Designing a minibinder against serine acetyltransferase

The target is bacterial serine acetyltransferase: MGFLALIKEDFITHERDLFSQGFWALVVQRFGNWRMGIANRWLRMPFSLLYKVLEKLVEWLCGISLKYTVVVGRRVRIWHHGGMVLGALVIGDDVHIRQNTTFGVKHRGDPRWLKPVIGSRCDIGAGAVIVGGIEVGDDSFIGANAVLAQSVPANSVVLAVKPQITVKSQ

The starting design is an 83-residue minibinder: QSLKEWFIFDFLYDNPDGYDATEEDNNKIIVRLARLLKRNAKKNGISEKELRKAVDKLKRMNIRAYGLDKKEADELTEEVLAE

Predicted complex (target, then binder):
Amino acid sequence: MGFLALIKEDFITHERDLFSQGFWALVVQRFGNWRMGIANRWLRMPFSLLYKVLEKLVEWLCGISLKYTVVVGRRVRIWHHGGMVLGALVIGDDVHIRQNTTFGVKHRGDPRWLKPVIGSRCDIGAGAVIVGGIEVGDDSFIGANAVLAQSVPANSVVLAVKPQITVKSQ
Amino acid sequence: QSLKEWFIFDFLYDNPDGYDATEEDNNKIIVRLARLLKRNAKKNGISEKELRKAVDKLKRMNIRAYGLDKKEADELTEEVLAE
């Protein structure tokens, strides 16, 4: 599927909203990926400069870090924006991702191949943390503020730890 | 070191992860991605021809992004496909 077709699909996925920060994060990510298809390093260089500027602007204006090397599937929906570090290895098709989410290695200094693989049609709640070289099976739901550091099979539901509730004494 | 020299160095190396990336890390990334592609192709009944086309695209992108040796990338991905 070509670059422009992906951008058109992303636009539709974001309700044809030109001001969606999630849409623009995907545009810049797909541009970064597309420019790496240019074999000649010197021809690629102006595009790499533009990409590096645009990536930084997305980080500053949208609060989203999504590198060109992430394999991002079709019809990925980024709901809201801000506090997002989407350092997965793969994000599958039809994944929905909310604000304040973190994908990445489990520990600082861990090998880079130990990044998460997010299956297709997964729903990622606000504040979720998914780390390590794990796989989130297709059709899984990761609840708000859930912390996941182990693989789960398809059709899993992962919820955050229940809050401790106490009533103050007088 | 000057900011100008840093920018020039960064442009000569299109590695998004900087100096932390090792050849072993990059080799393992391509192997892991190739296995995922093969598993997905088997699950969805994708032909061997289409799988190899996808693996070739994966190789090109990752050779350029991570500076993988083409011969080694070919060997690693053929080993995965033969499994």

All structures and binding effects described here are computed predictions, and none has been measured in a laboratory.

My read on the first candidate, R32D, is a large predicted loss in affinity against the starting design. Arg32, in the binder's second helix, lies against target Leu89 and Gly133 and hydrogen-bonds to the target backbone at Trp113, Lys115 and Gly133. With aspartate, the model finds no reliable placement for the binder. A short, negative side chain is probably a poor partner for backbone carbonyls, which call for a hydrogen-bond donor.

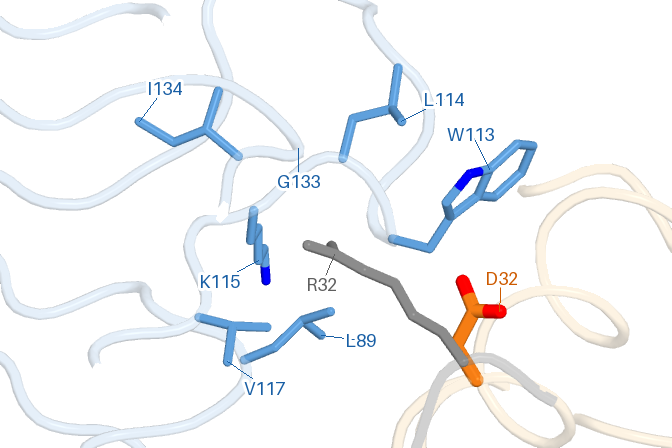
R32D is shown near target Leu89, Trp113, Lys115 and Gly133, with the old side chain gray, the new one orange and target residues blue. Only one of the repeated predictions is pictured each time, with dashes for its possible hydrogen bonds; the text goes by what most predictions agree on, which may be fewer bonds.

On a quick pass, L12W with R32W seems to hurt predicted binding. Binder Leu12, in the first helix, only grazes target Arg41 and Trp42, so losing the hydrogen bonds of binder Arg32 is the likelier cause. However, the new complex is too uncertain to interpret, and neither mutation is tested alone.

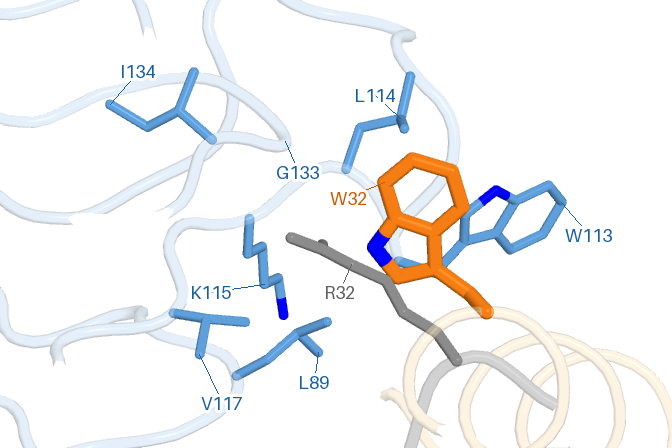
R32W is shown near target Leu89, Trp113, Lys115 and Gly133.

The candidate carrying R32K roughly matches the running best in predicted binding. Lysine keeps the contact with target Leu89 and the hydrogen bond to the backbone of target Trp113, while giving up the links to target Lys115 and Gly133. A long, positively charged donor apparently supplies most of what this site needs. The starting design, with its arginine, stays the running best.

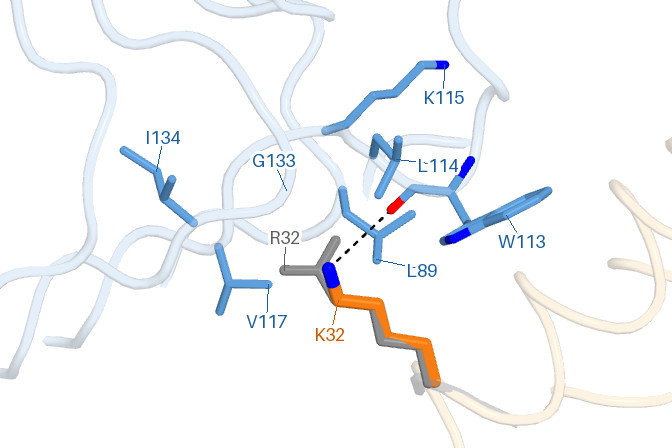
R32K is shown near target Leu89, Trp113, Lys115 and Gly133.

I read D14M with R32Q as a probable loss in modelled affinity. Asp14, in the loop after the binder's first helix, forms salt bridges with target Arg35 and Arg44, touches target Met36, and hydrogen-bonds to target Ser48 and, through backbone, to target Tyr68. Both mutations remove a charge from the interface, but without a dependable structure the loss cannot be assigned to either.

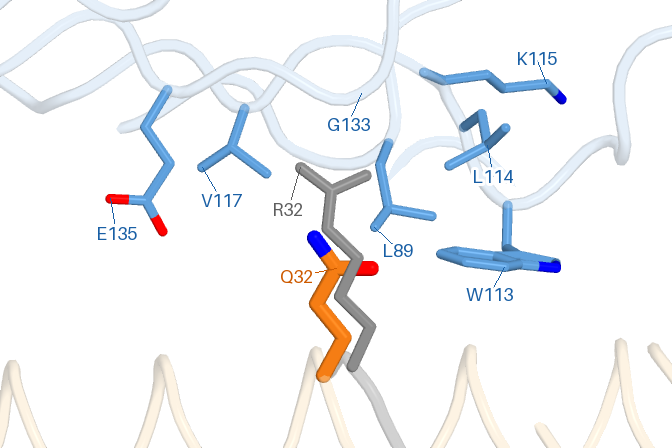
R32Q is shown near target Leu89, Trp113, Gly133 and Glu135.

At a glance, D25L with L33W seems to hurt predicted binding badly. Both positions are in the binder's second helix, where Asp25 rests against target Trp113 and Leu33 against target Val71 and Leu89. Tryptophan may be too bulky for that hydrophobic patch, though the candidate has no trustworthy pose and D25L could also be responsible.

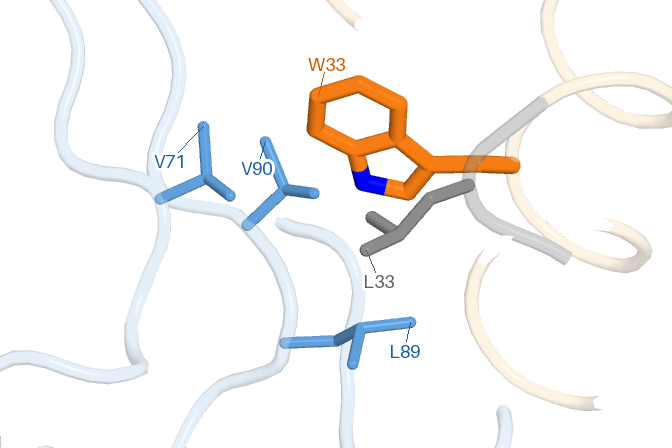
L33W is shown near target Val71, Leu89 and Val90.

With I29G, the binder is predicted to outperform the running best. Ile29, in its second helix, presses against target Arg112 and Trp113, which glycine hardly reaches. Binder Asp25 shifts from target Trp113 to Pro111, and binder Asn62 gains a hydrogen bond to target Arg112. Removing the branched side chain plausibly lets this target loop settle more comfortably, despite glycine's usual cost in a helix. I29G is carried forward.

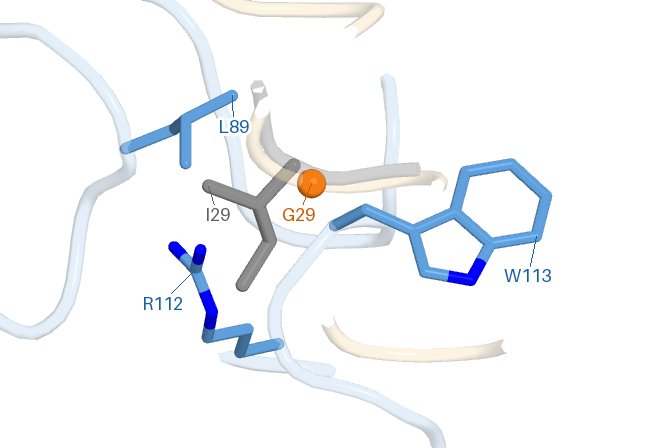
I29G is shown near target Leu89, Arg112 and Trp113.

My read on R39H with Y66Q is a large drop in expected affinity. Binder Arg39, in the second helix, forms a salt bridge with target Glu135, and binder Tyr66, in the third, lies against target Thr69 and Arg112. Histidine is shorter and mostly neutral, and glutamine has no ring, so either mutation could be costly. The model gives no credible complex to distinguish them.

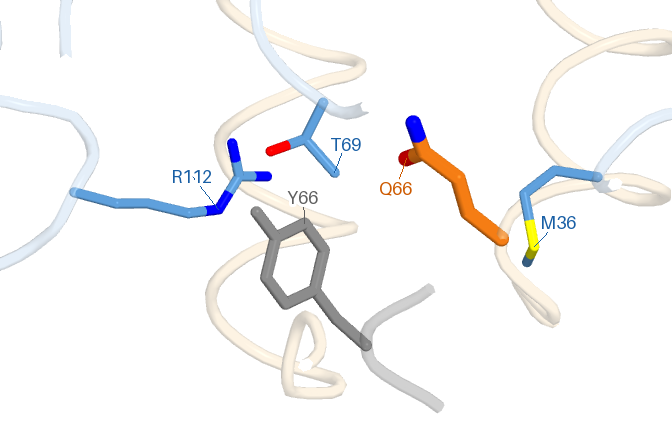
Y66Q is laid onto the earlier design's pose, near target Met36, Thr69 and Arg112.

A quick pass on L36F with Y66I suggests much weaker predicted binding. Binder Leu36, in the second helix, contacts target Val117, where phenylalanine may be crowded. Isoleucine at binder position 66 removes the flat ring that meets target Thr69 and Arg112. Both explanations are tentative, since the mutations come together and the binder cannot be placed reliably.

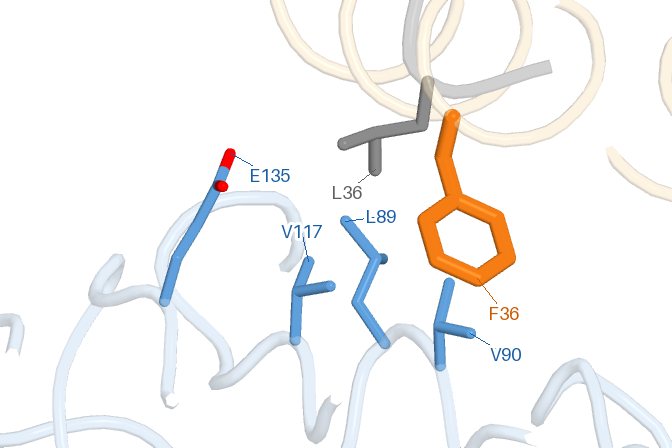
L36F is shown near target Leu89, Val90, Val117 and Glu135.

The candidate carrying R32Y and N62G falls far short of the running best in modelled binding. It gives up both the arginine that bonds to the target backbone and the third-helix asparagine that bonds to target Arg112. Glycine may also loosen that helix. No convincing pose emerges, and each mutation's share is unknown.

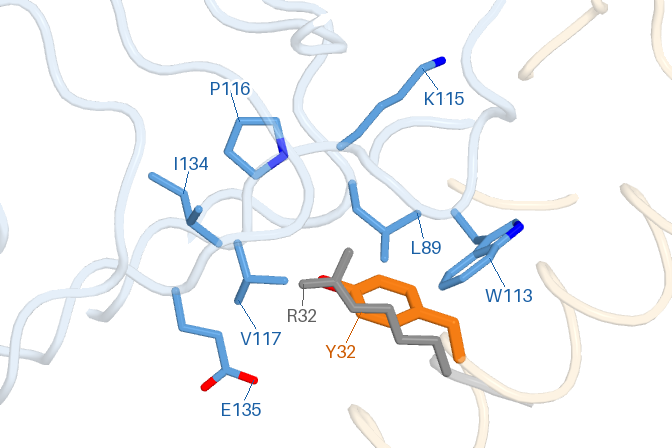
R32Y is laid onto the earlier design's pose, near target Leu89, Trp113, Lys115 and Glu135.

I read P16I as a large loss in computed affinity. Pro16, in the binder's loop, sits against target Tyr68 and Thr69, whereas isoleucine merely brushes target Lys52. Binder Asp14 also loses contact with target Met36, and binder Arg64 with target Ala39. Proline's rigid ring probably holds the loop in a shape that helps seat the surrounding interface.

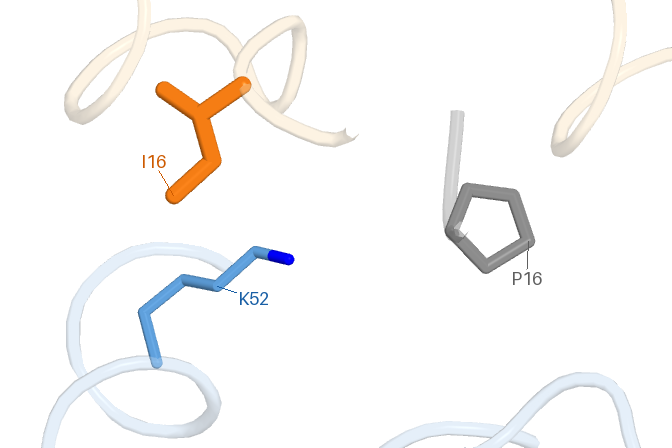
P16I is shown near target Lys52, with the old binder laid onto the new pose.

On a quick look, I30L with L37F seems to help predicted binding. Both are in the binder's second helix. Position 30 only skims target Arg112 before and after, but Phe37 reaches target Val71, where leucine had no consistent contact. Binder Pro16 picks up target Lys67 and binder Met61 picks up target Tyr68, while binder Asp14 leaves target Met36. The new hydrophobic contact is a plausible reason for the gain, although no candidate isolates it. Both mutations join I29G in the running best.

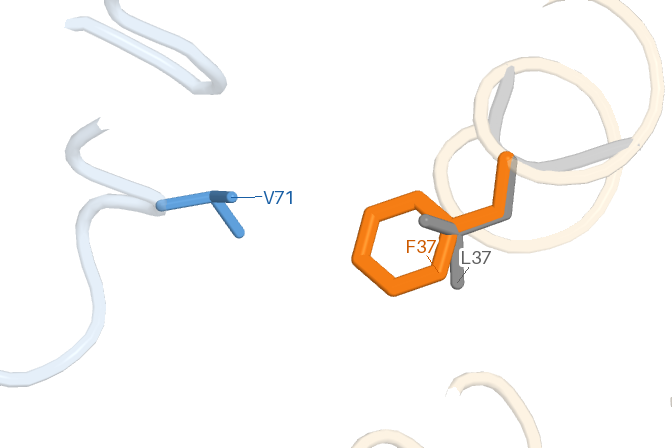
L37F is shown beside target Val71.

Carrying L36V, the binder outperforms the running best in predicted binding. By this stage binder Leu36 makes only glancing contact with target Leu89, Val90, Val117 and Glu135, whereas valine nestles against Val90 and Val117. Binder Arg32 gains a hydrogen bond to the backbone of target Ile134 and a salt bridge with target Glu135, and binder Asp25 hydrogen-bonds to target Trp113. The smaller side chain may let the second helix fit more closely. L36V is kept.

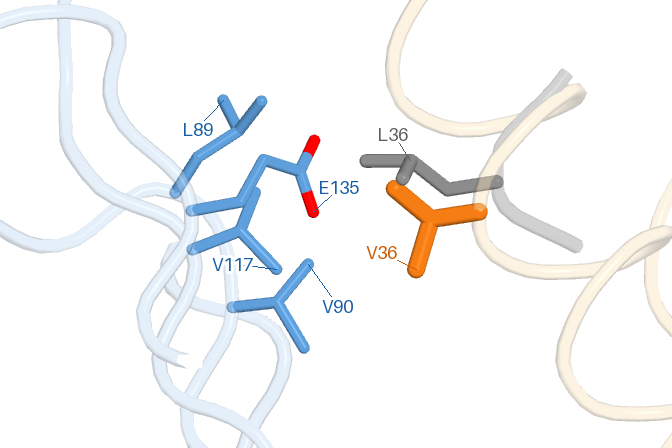
L36V is shown near target Leu89, Val90, Val117 and Glu135.

My read on D14L is probably no real difference in predicted affinity. In the running best, binder Asp14 has salt bridges with target Arg35 and Lys52 and a backbone hydrogen bond with target Tyr68. Leucine only grazes Lys52, and binder Phe11 loses contact with target Leu49. The contacts do not explain the tie, though exposed salt bridges often contribute little in water. Asp14 stays.

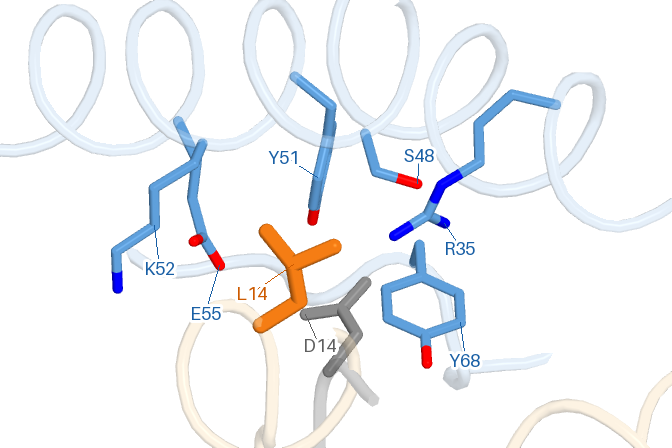
D14L is shown near target Arg35, Ser48, Lys52 and Tyr68.

A quick pass on Y66G points to much poorer modelled binding. Glycine has no steady contact to replace the ring's packing against target Thr69 and Arg112. The binder also loses hydrogen bonds from Asp25 to target Trp113 and from Asn26 to target Arg112, along with Pro16's contact with target Lys67. New links from binder Asp14 to target Ser48 and binder Asp17 to target Arg112 evidently do not compensate. The tyrosine may help position that target arginine.

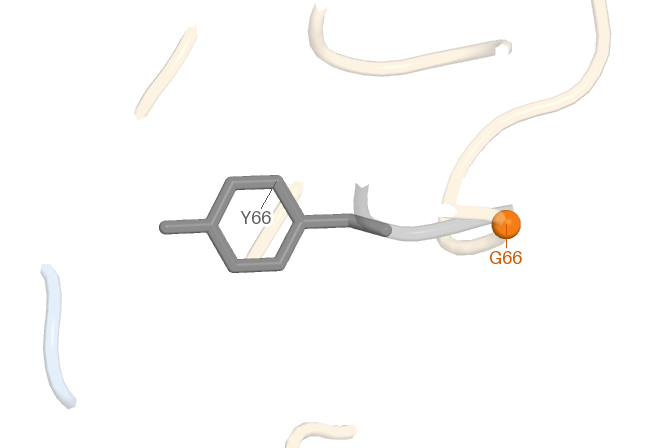
Y66G is shown with the old binder laid onto the new pose and no target residue close enough to draw.

The candidate carrying R64Y is predicted to underperform the running best. Arg64, in the binder's third helix, hydrogen-bonds to the backbone of target Met36 and Gly37. Tyrosine keeps the packing against target Met36 and Ala39 but loses those bonds, and binder Pro16 slips off target Lys67. The bonds appear to be worth more than any relief from repulsion by nearby target Arg44.

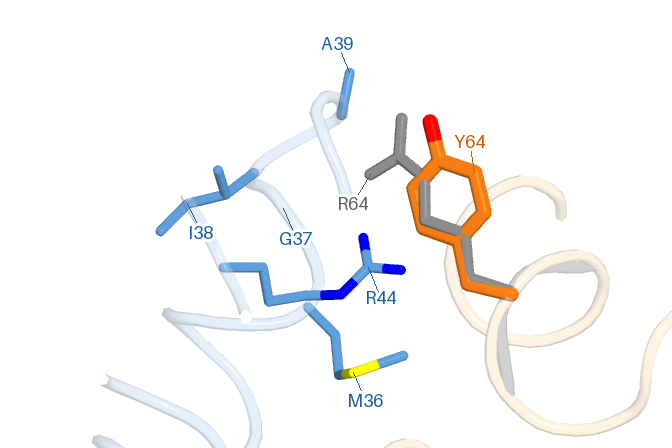
R64Y is shown near target Met36, Gly37, Ala39 and Arg44.

I read F11L as leaving expected affinity about the same. In the binder's first helix, phenylalanine and leucine both lie against target Leu49 and Lys52. This patch seems content with a hydrophobic side chain, aromatic or not. The running best keeps Phe11.

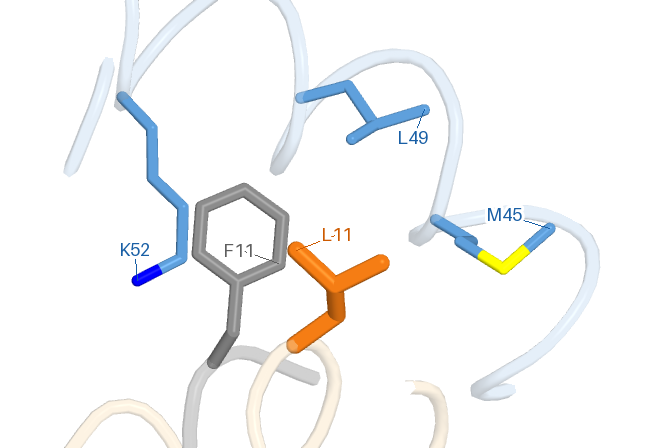
F11L is shown near target Met45, Leu49 and Lys52, with the old binder laid onto the new pose.

At a glance, Y66E seems to hurt predicted binding severely. Glutamate scarcely reaches target Thr69 and forms no salt bridge with target Arg112, despite the opposite charge. As with glycine here, binder Pro16, Asp25 and Asn26 lose their respective links to target Lys67, Trp113 and Arg112. This suggests that the site depends on tyrosine's broad surface, which a negative charge cannot replace.

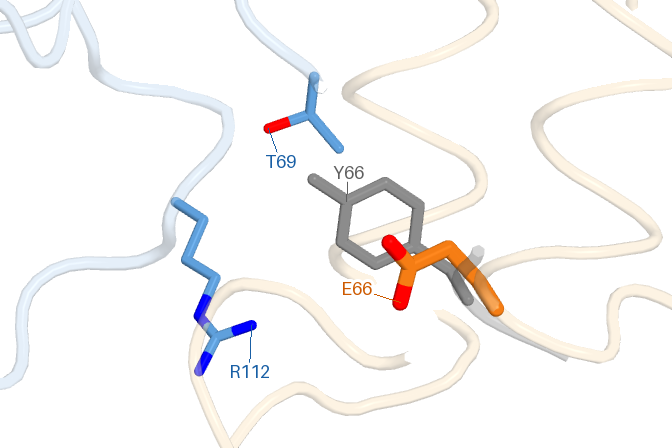
Y66E is shown near target Thr69 and Arg112.

With N62W, the binder underperforms the running best in computed binding. Tryptophan trades asparagine's hydrogen bond to target Arg112 for packing against it. Binder Asp17, Asn26 and Tyr66 gain interactions with that arginine, but Asn26 loses its backbone hydrogen bond there, and binder Asp25 loses its bond to target Trp113. The bulky ring probably disturbs a well-arranged polar network, and Asn62 stays.

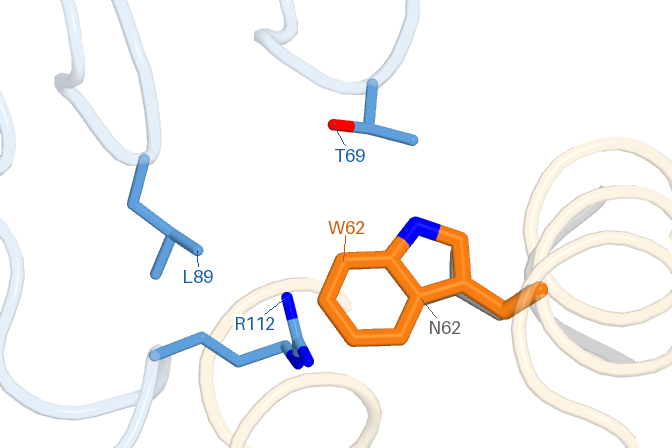
N62W is shown near target Thr69, Leu89 and Arg112.

The best design overall carries I29G, I30L, L36V and L37F, has a confidently modelled interface, and is predicted to bind far better than the start: QSLKEWFIFDFLYDNPDGYDATEEDNNKGLVRLARVFKRNAKKNGISEKELRKAVDKLKRMNIRAYGLDKKEADELTEEVLAE

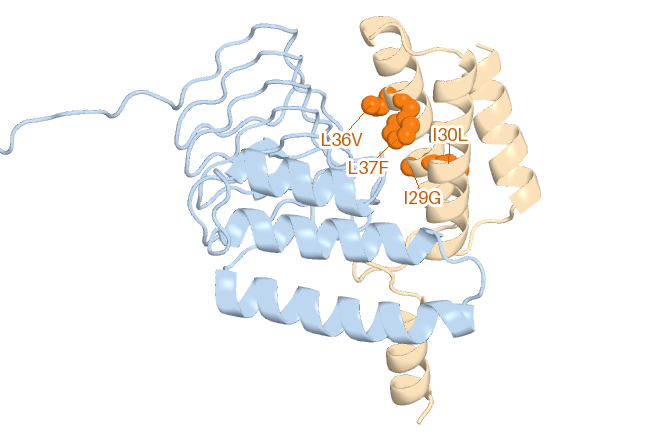
The final complex is shown with the target pale blue, the binder pale orange and the side chains that differ from the start as orange spheres.

The predictions favor a binder that fits closely around the target loop from Pro111 to Lys115. On the binder, that means a long, positive donor at position 32, arginine or lysine, with glycine at 29 to leave room, asparagine at 62 to bond with target Arg112, and tyrosine at 66 to cover target Thr69 and Arg112. They also favor keeping binder Pro16 against target Lys67 and Thr69, and binder Arg64 on the backbone of target Met36 and Gly37.

Across target Val71, Leu89, Val90 and Val117, the preferred binder has hydrophobic side chains of matched size: Leu33, a compact Val36, and Phe37, the last tested only together with Leu30. Binder Arg39 and Lys43 pair with target Glu135 and Asp138, though neither is tested alone. Binder positions 11 and 14 are more forgiving, and each tolerates leucine. The predictions argue against an acid at binder position 32 or 66, glycine at 66, isoleucine at 16, and aromatic replacements for the hydrogen-bonding residues at 62 and 64. Large rings at 32, 33 and 36 also look unfavorable, but that evidence comes only from paired mutations.